The target is an NAD(P)-binding domain-containing protein from Streptococcus equinus, and the sequence used here may represent one domain of it.

Target sequence: MANISIFGKGNMAQALKARYEEAGNTVTLIGHEADALLGEIVILAVPYPAVDDILSKYASALNGKIVVDITNPLDFNTLCQL

The site centres on two loops, Gly8 to Gly10 and Gly31 to Asp35, flanked by helices bearing Lys17 and Glu21 on one hand and Ala50 to Tyr58 on the other. The binder is an antibody Fv.

Starting design: VH: QVQLQQSGAELVKPGASVKLSCKASGYDIKWYYNQWVKQRPGQGLEWIGEIWPVIGEINYNQKFKGKATLTVDTSSSTAYMQLSSLTSEDSAVYYCANHPKKESYWGQGTTLTVSS VL: DVVMTQTPLSLPVSLGDQASISCRSSQSLQDNNGTNALHWYLQKPGQSPKLLIYKASNRASGVPDRFSGSGSGTDFTLKISRVEAEDLGVYFCSQDYGIVDTFGGGTKLEIK

The two are predicted to dock like this:
Amino acid sequence: MANISIFGKGNMAQALKARYEEAGNTVTLIGHEADALLGEIVILAVPYPAVDDILSKYASALNGKIVVDITNPLDFNTLCQL
Amino acid sequence: QVQLQQSGAELVKPGASVKLSCKASGYDIKWYYNQWVKQRPGQGLEWIGEIWPVIGEINYNQKFKGKATLTVDTSSSTAYMQLSSLTSEDSAVYYCANHPKKESYWGQGTTLTVSS
Amino acid sequence: DVVMTQTPLSLPVSLGDQASISCRSSQSLQDNNGTNALHWYLQKPGQSPKLLIYKASNRASGVPDRFSGSGSGTDFTLKISRVEAEDLGVYFCSQDYGIVDTFGGGTKLEIK
């Protein structure tokens, strides 16, 4: 059971939220709250160019968190083991 | 300090298109959902859709797909909504809204009148 | 889409009265964290909507403590403990649980 944050609220974010909530995790979608508390696992379900922008802007908040880029196959396999 | 300034009232003919604007100041528009809401006289609020520029996410209410097109120009800090194939049903006040810094901000509204 | 039903449509009060407004959703707005994606707005005549209560029970910045929100799941209530003239206008509930946001039909708070 983990606290998971997902960037965005579109179809992909909703599908991931449903999957991880079914597995017993707590999921928060990030987008409408400027200073939302990030969970211990942060999922970037975003286009590749946005990844660097997010990592740069949230560098302090991401310290000590597990960051999963869903476009990276290795990160995706880790995400599936949650 | 945070302000959303919307474009002025529009009077247009049926069948035309119009592009409404919402200029943001006091925050970086790239990092927040830019939302649009419709209000017809004597009626409630209808959510049209939103765009989050940094991740390129656009979500529409199904009712407005094909009617509304949302864009943002981050260099001018301006969100846009284009409404196409206008009818009298599109006559309304349109609001933009954003939520930077844990606050809720709305523009002053733009009145659109579609009249033959 | 989630249907939001507000009652009453019109709420005439005397200044100083308590007012209570109901909002019911067609599906639960509560997530697995216990957070309810239900918000309350006030639209005064000639103005844009302004946030009063977010996530069912939290007052937005600058909102007087005579405003309170309660409820969870599908049934929510906004209360005004002592109505003042500046509280008059139309109150809307809204939900942002899923992708598409929806609003209640509004409740007009007006003087008897």
């Amino acid at each position: 059971m983990a606290n998971i944050s997902i960037f965005g609220k579109g179809n992909m974010a909703q599908a991931l939220k449903a999957r991880y909530e079914e597995a017993g995790n707590t999921v928060t979608l990030i987008g409408h709250e400027a200073d939302a508390l990030l969970g211990e696992i942060v999922i970037l379900a975003v286009p590749y160019p946005a990844v660097d922008d997010i990592l740069s802007k949230y560098a302090s908040a991401l310290n000590g968190k597990i960051v999963v880029d869903i476009t990276n196959p290795l990160d995706f396999n880790t995400l599936c083991q949650l | 300090q945070v302000q959303l300034q919307q474009s002025g009232a529009e009077l247009v003919k049926p069948g035309a298109s119009v592009k409404l604007s919402c200029k943001a100041s006091g925050y970086d528009i790239k990092w927040y959902y830019n939302q649009w809401v419709k209000q017809r006289p004597g009626q409630g609020l209808e959510w049209i859709g939103e765009i989050w520029p940094v991740i390129g996410e656009i979500n529409y209410n199904q009712k407005f797909k094909g009617k509304a097109t949302l864009t943002v120009d981050t260099s001018s800090s301006t969100a846009y909504m284009q409404l196409s194939s206008l009818t009298s049903e599109d006559s309304a006040v349109y609001y933009c809204a954003n939520h930077p810094k844990k606050e809720s901000y709305w523009g002053q509204g733009t009145t659109l009148t579609v009249s033959s | 889409d989630v249907v939001m039903t507000q009652t009453p449509l019109s709420l005439p009060v005397s200044l100083g009265d308590q007012a209570s407004i109901s909002c019911r959703s067609s599906q639960s707005l509560q997530d697995n964290n216990g957070t309810n994606a239900l918000h309350w707005y006030l639209q005064k005549p000639g103005q844009s909507p302004k946030l009063l209560i977010y996530k069912a029970s939290n007052r937005a910045s600058g909102v007087p403590d005579r405003f309170s929100g309660s409820g969870s799941g599908t049934d929510f209530t906004l209360k005004i403990s002592r109505v003042e003239a500046e509280d008059l206008g139309v109150y809307f509930c809204s939900q942002d649980y899923g992708i598409v946001d929806t609003f209640g039909g509004g409740t007009k708070l007006e003087i008897k």

Binder residues are labelled heavy or light and numbered sequentially along each chain; unlabelled residues belong to the target. All structures and effects on binding are computed, not measured. Each trial is compared with the working design, the best so far.

Trial 1 makes heavy P100Y in CDR-H3, where the proline grazes Ala34. Predicted binding is essentially unchanged, and the edit is set aside. The tyrosine finds no lasting contact, so its larger ring appears to add nothing.

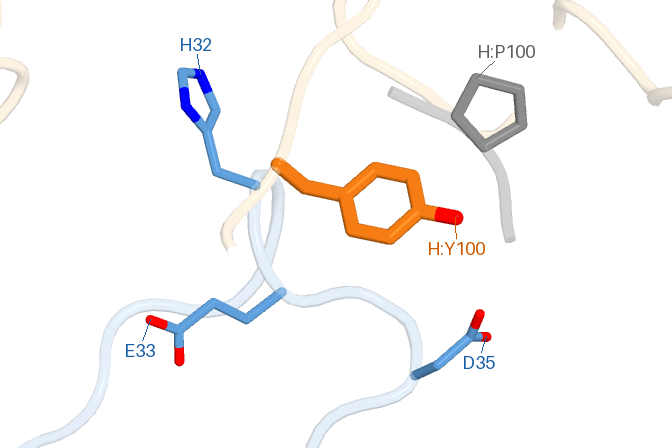
Heavy P100Y near His32, Glu33 and Asp35, with the old binder laid onto the new pose (old side chain gray, new orange, target blue). Throughout, dashed lines are the polar contacts of just the one model drawn; only those that persist from model to model count as bonds in the text.

Trial 2 combines heavy Y33N with light N32K and G98Q. Heavy Tyr33 (CDR-H1) lies against Lys9, Gly31 and His32 and hydrogen-bonds to the Lys9 backbone. Light Asn32 (CDR-L1) meets Glu21, and light Gly98 (CDR-L3) brushes Lys9 and Gln14. The variant is predicted to bind far more weakly and is discarded. It cannot be placed reliably; losing the ring that spans both target loops is one plausible cause.

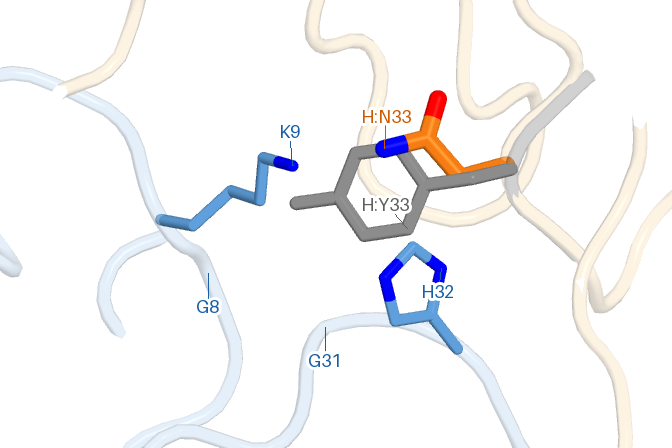
Heavy Y33N with Gly8, Lys9, Gly31 and His32.

Trial 3 changes light Asn32, which rests against Glu21, with the single edit N32S. The result is predicted to bind more tightly and becomes the working design. Serine keeps the contact and adds hydrogen bonds to Glu21 and the Val27 backbone, suggesting that a short hydroxyl side chain fits here better than the amide.

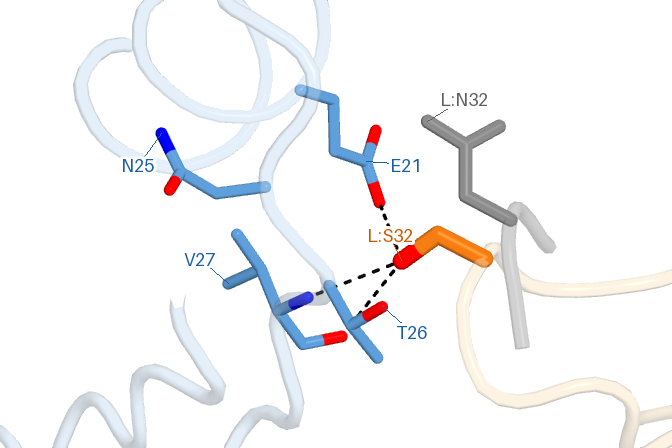
Light N32S with Glu21, Asn25, Thr26 and Val27.

Trial 4 joins heavy W52Y and K101N with light I99V. Heavy Trp52 (CDR-H2) covers Phe7, Gly8, Ile30 and Gly31, while heavy Lys101 has no stable partner. Light Ile99 touches Gly10, Asn11 and Gln14, and its backbone hydrogen-bonds to Lys9. Tighter binding is predicted, and all three edits are carried forward. The tyrosine still covers Gly8 and Gly31, the asparagine skims Ala34 and Asp35, and the valine retains the Lys9 bond. Light Asp96 gains a backbone hydrogen bond to His32. Smaller side chains may let the loops settle better, though no single edit can be credited.

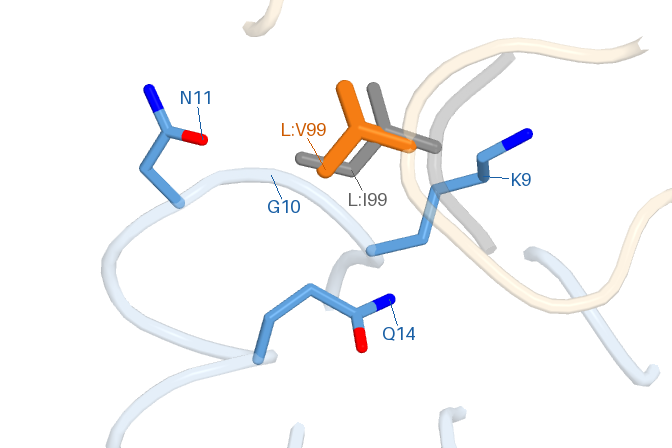
Light I99V with Lys9, Gly10, Asn11 and Gln14.

Trial 5 introduces heavy H99T at a histidine that only just reaches Ala34. The variant is predicted to bind about as well and is not kept. Threonine loses that marginal contact, which probably contributes little.

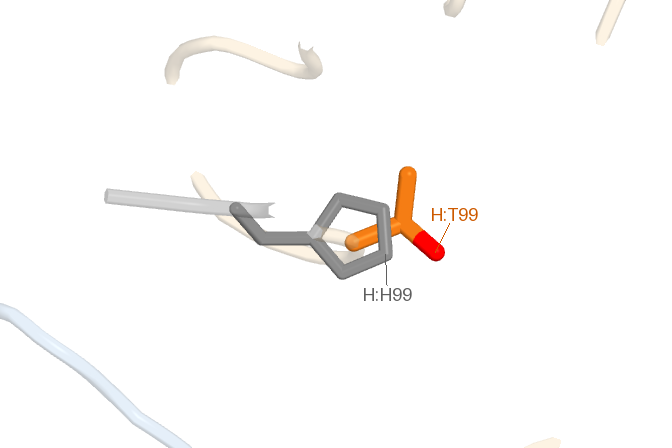
Heavy H99T, with the old binder laid onto the new pose and no target residue near enough to draw.

Trial 6 tests light Y97L in CDR-L3, where the tyrosine lightly contacts Gln14 and Lys17. Predicted binding holds level, so the working design stands. Leucine grazes only Gln14, and the ring seems dispensable. Light Asp31 loses both its salt bridge to Lys17 and its unfavourable closeness to Glu21, changes that may offset each other.

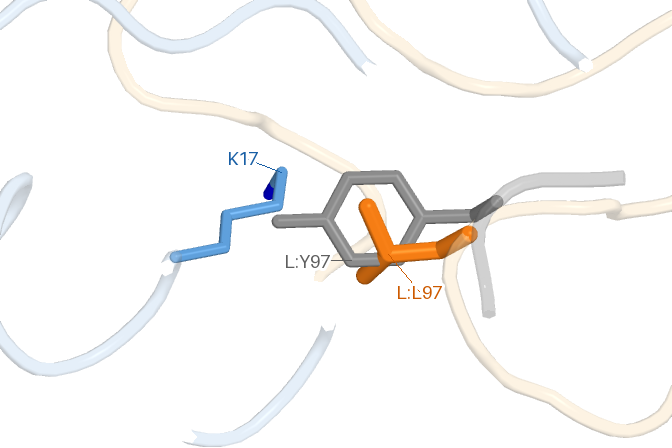
Light Y97L with Lys17.

Trial 7 makes heavy E57L in CDR-H2, where the glutamate hydrogen-bonds to the backbone of Lys9 and Gly10. Far weaker binding is predicted, and the edit is rejected. No dependable pose emerges. A carboxylate suits the exposed backbone amides of a glycine-rich loop, and leucine would probably cover them without offering a hydrogen-bond partner.

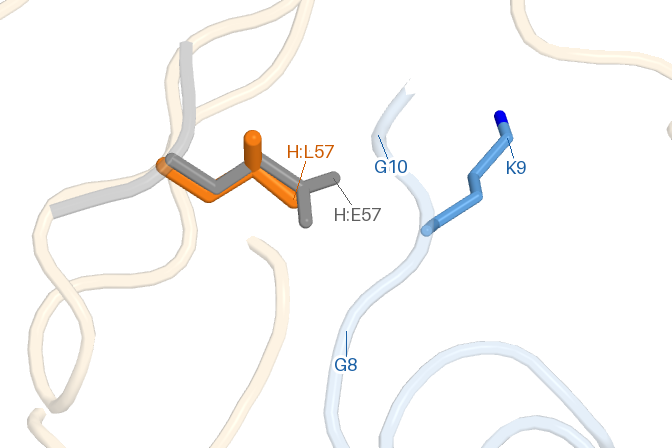
Heavy E57L with Gly8, Lys9 and Gly10.

Trial 8 applies heavy Y33W, Y52V and V54G. Heavy Tyr33 bridges Lys9 to Gly31 and His32, heavy Tyr52 covers Gly8 and Gly31, and heavy Val54 brushes Ala50 and Asp53. This set is predicted to bind much more weakly and is dropped. Tryptophan touches the same residues but hydrogen-bonds to the backbone of Gly31 instead of Lys9. The new valine loses contact, the glycine stays peripheral, and the salt bridge from light Lys55 to Glu33 disappears. Uncovering the target glycines may account for part of the loss.

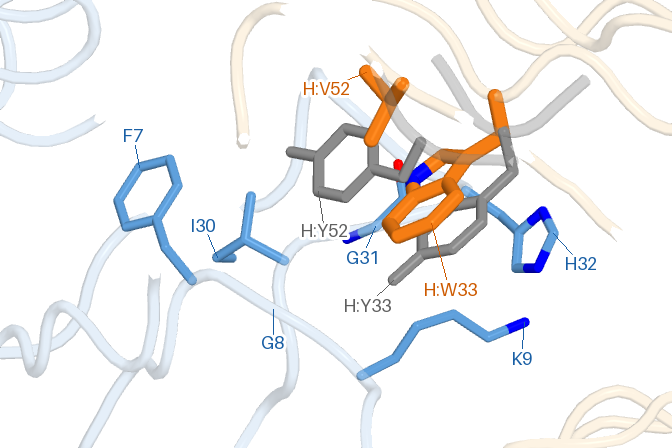
Heavy Y33W and Y52V with Phe7, Gly8, Lys9, Ile30, Gly31 and His32.

Trial 9 comprises heavy W31Q, Y33F and N59T. Heavy Trp31 lies along Asp53, Ile54, Lys57 and Tyr58, heavy Tyr33 hydrogen-bonds to the Lys9 backbone, and heavy Asn59 grazes Lys9 and Gly10. The variant is predicted to bind far more weakly and goes no further. Its placement is uncertain, but removing both a broad ring from the helix and the hydroxyl that can bond to Lys9 could explain the result.

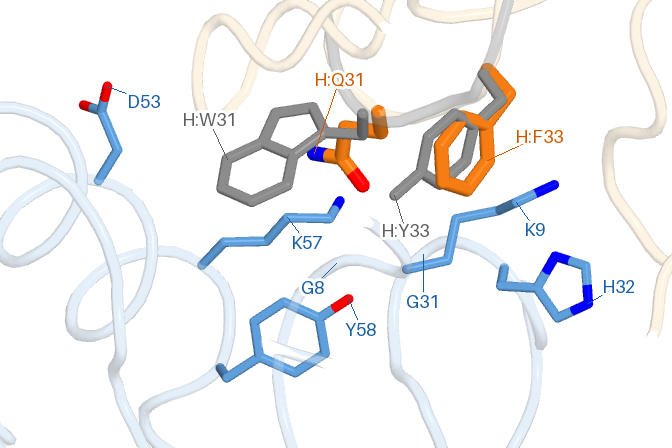
Heavy Y33F and W31Q with Lys9, His32, Asp53, Lys57 and Tyr58, the variant laid onto the earlier design's pose.

Trial 10 brings together light T35S, A37Y and Y97L. Light Thr35 and Ala37, both in CDR-L1, make no sustained contact, and light Tyr97 brushes Gln14 and Lys17. The combination is predicted to bind more tightly and becomes the working design. Light Tyr37 now reaches His32 and Glu33 and hydrogen-bonds to the latter, although light Ser32 loses its bond to Val27. Since the new serine touches nothing and light Y97L was neutral alone, the tyrosine is the likeliest contributor, but it is not tested separately.

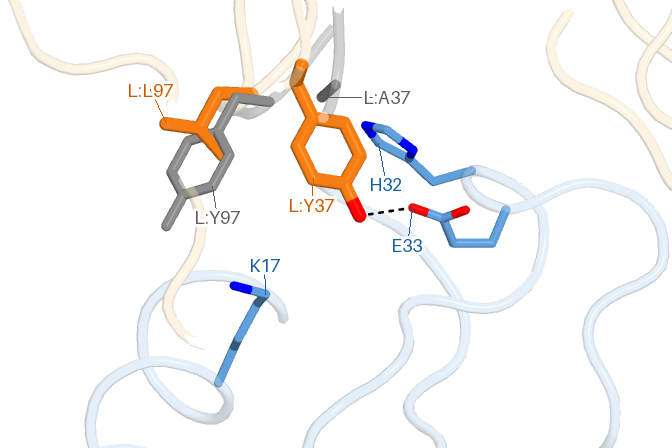
Light A37Y and Y97L with Lys17, His32 and Glu33.

Trial 11 pairs heavy E57Q with light D31H and V99Y. Heavy Glu57 bonds to the Lys9 and Gly10 backbone, and light Asp31 forms a salt bridge with Lys17 while sitting near Glu21. Light Val99 lies against Gly10 and Asn11, with a backbone bond to Lys9. Predicted binding is much weaker, and the edits are abandoned. The pose is unresolved. As with heavy E57L, the missing carboxylate may matter, though a bulky tyrosine could also crowd the loop.

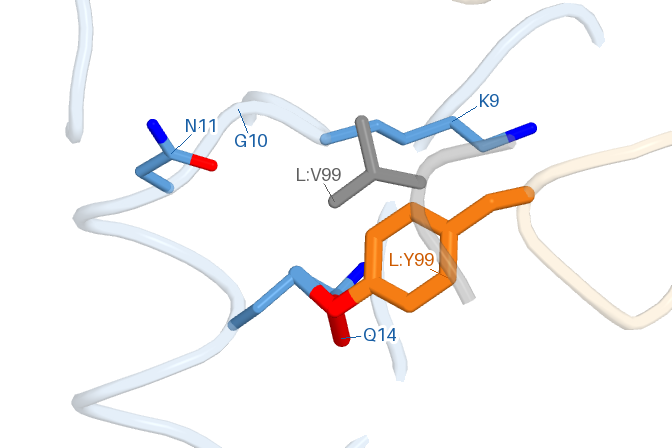
Light V99Y with Lys9, Gly10, Asn11 and Gln14.

Trial 12 makes heavy Y52R and N59G with light D101E. Heavy Tyr52 covers Gly8 and Gly31 and now hydrogen-bonds to the Ile30 backbone. Heavy Asn59 skims Lys9 and Gly10, and light Asp101 forms a salt bridge with Lys9. The variant is predicted to bind far more weakly and is not retained. Without a trustworthy pose the cause is unclear; losing the ring or lengthening the acid could each disturb the fit around Lys9.

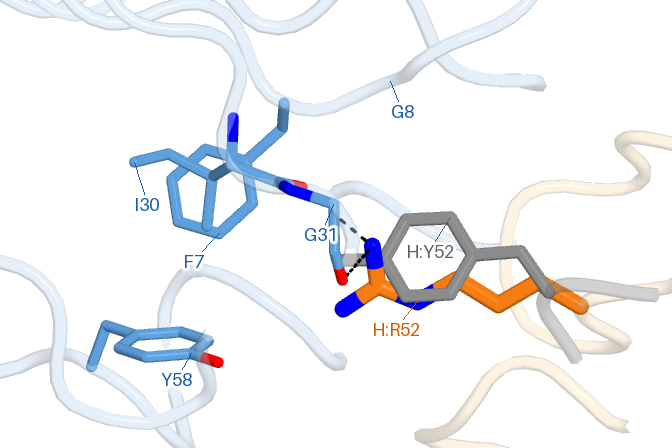
Heavy Y52R with Phe7, Gly8, Ile30, Gly31 and Tyr58.

Trial 13 places heavy G56S at a CDR-H2 position with no regular target contact. Binding is predicted to stay much the same, and the glycine remains. Serine also stays clear of the target, which probably explains the tolerance.

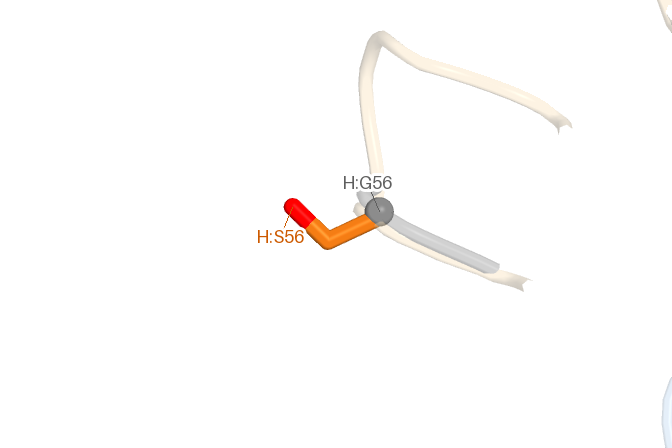
Heavy G56S, with no target residue near enough to draw.

Trial 14 tests heavy N59F, replacing the asparagine at the fringe of Lys9 and Gly10. The variant is predicted to bind much more weakly and is rejected. Phenylalanine contacts both residues more fully, but heavy Tyr52 loses Gly8, light Val99 loses Gly10, and heavy Lys30 no longer rests against Asp53. The added bulk appears to displace its neighbours.

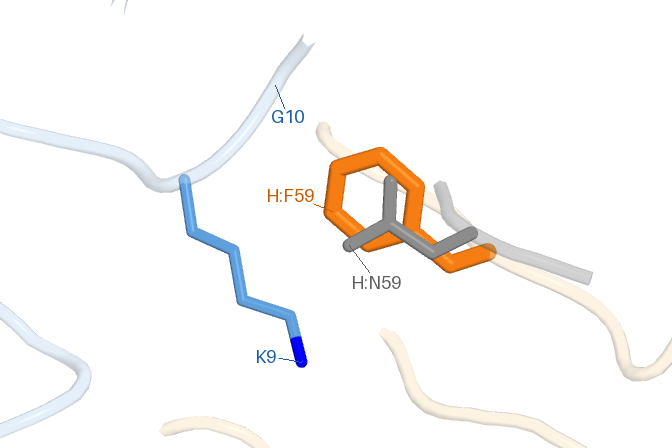
Heavy N59F with Lys9 and Gly10.

Trial 15 repeats heavy H99T in the current working design, where the histidine still grazes Ala34. Predicted binding hardly moves, and the edit is again left out. Threonine makes no lasting contact, while heavy Asn101 reaches Ala34 and may compensate.

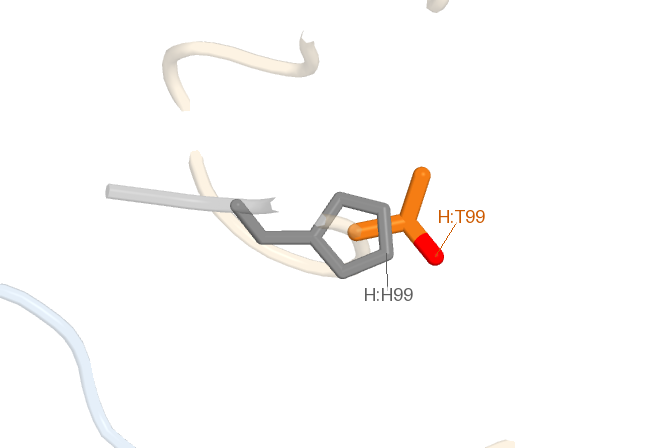
Heavy H99T, with no target residue within drawing range.

Trial 16 combines heavy Y52R and N101K with light G98A. Heavy Tyr52 contacts Gly8, Gly31 and the Ile30 backbone, heavy Asn101 rests against Asp35, and the light Gly98 backbone hydrogen-bonds to Lys9. Weaker binding is predicted, so the working design is unchanged. Arginine keeps the Ile30 bond but leaves the glycines, lysine only brushes Asp35, and alanine preserves the Lys9 bond. Light Tyr37 also loses His32 and its bond to Glu33. Reduced aromatic contact with the loops is a likely factor.

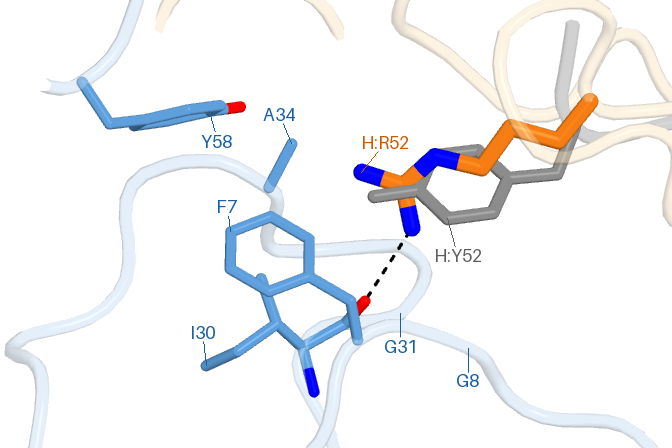
Heavy Y52R with Phe7, Gly8, Ile30, Gly31, Ala34 and Tyr58.

Trial 17 consists of heavy Y33T, V54F and K102V. Heavy Tyr33 spans Gly8, Lys9, Gly31 and His32 and bonds to the Lys9 backbone. Heavy Val54 brushes Ala50, Asp53 and Ile54, and heavy Lys102 grazes Ala34 and Asp35. The set is predicted to bind far more weakly and is discarded. Threonine scarcely reaches Gly31, phenylalanine stays marginal, and the new valine makes no contact. Heavy Trp31 also loses Ile54 and Tyr58, suggesting a weaker hold on the helix as well as the loops.

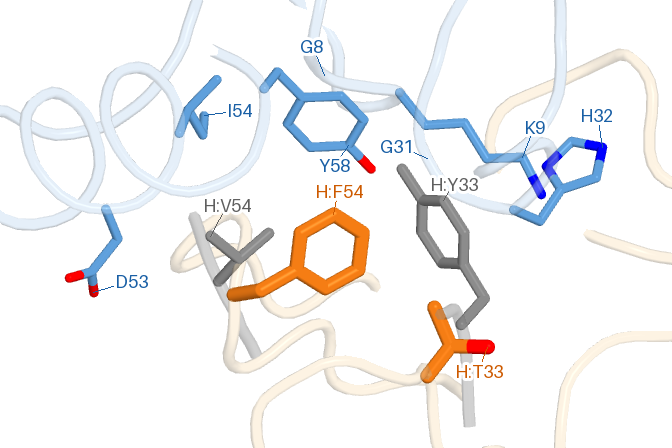
Heavy Y33T and V54F with Gly8, Lys9, Gly31, His32, Asp53, Ile54 and Tyr58.

Trial 18 makes heavy Y52L and I55L with light S32G. Heavy Tyr52 covers Gly8 and Gly31, heavy Ile55 contacts Val46 and Ala50, and light Ser32 hydrogen-bonds to Glu21. This variant is predicted to bind more weakly and is not adopted. Heavy Leu52 loses contact, heavy Leu55 keeps only Val46, and light Gly32 bonds to Glu21 through its backbone. Heavy Glu57 also loses its Lys9 bond, so a looser CDR-H2 fit is a reasonable explanation.

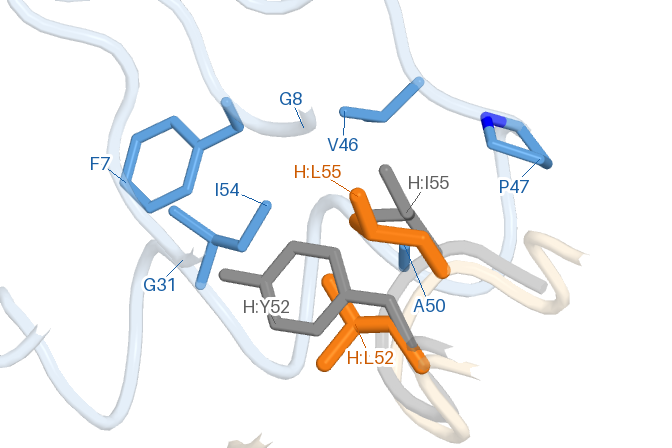
Heavy I55L and Y52L with Gly8, Gly31, Val46, Ala50 and Ile54.

The best design overall is that of trial 10, carrying heavy W52Y and K101N and light N32S, T35S, A37Y, Y97L and I99V. It is predicted to bind far more tightly than the start, with moderate confidence in the modelled interface.

Final design: VH: QVQLQQSGAELVKPGASVKLSCKASGYDIKWYYNQWVKQRPGQGLEWIGEIYPVIGEINYNQKFKGKATLTVDTSSSTAYMQLSSLTSEDSAVYYCANHPNKESYWGQGTTLTVSS VL: DVVMTQTPLSLPVSLGDQASISCRSSQSLQDSNGSNYLHWYLQKPGQSPKLLIYKASNRASGVPDRFSGSGSGTDFTLKISRVEAEDLGVYFCSQDLGVVDTFGGGTKLEIK

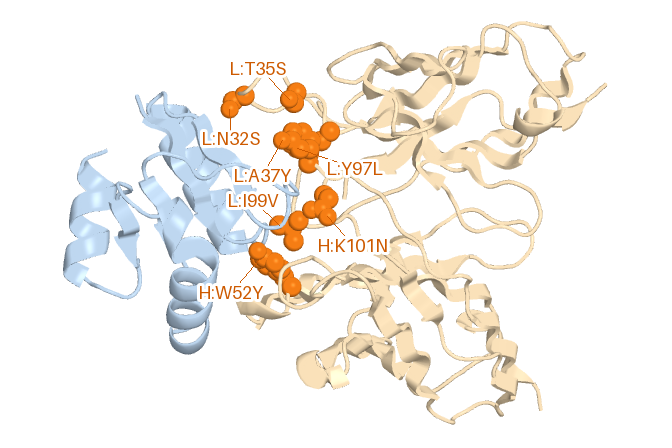
The final complex, with the target pale blue, the binder pale orange and side chains differing from the start as orange spheres.

For this target, the predictions favour a close, polar fit around Lys9. Heavy Glu50 and light Asp101 pair with its charge, heavy Glu57 and Tyr33 bond to the loop backbone, and light Gly98 and Val99 add bonds through their own backbones. Aromatic rings suit the flat surface at Gly8 and Gly31: every variant lacking tyrosine at heavy 33, or a ring at heavy 52, is predicted to bind more weakly, though always alongside other edits.

Further out, the models favour heavy Trp31 and Ile55 against the helix and heavy Lys30 opposite Asp53. A small hydroxyl side chain at light 32 suits Glu21, and light Tyr37 and Lys55 complement Glu33. The substitutions tried at heavy 56, 99 and 100 and light 97 make little difference. The predictions argue most directly against replacing the heavy Glu57 carboxylate with a hydrophobic group or forcing a large ring into heavy 59, where more contact comes with weaker computed binding.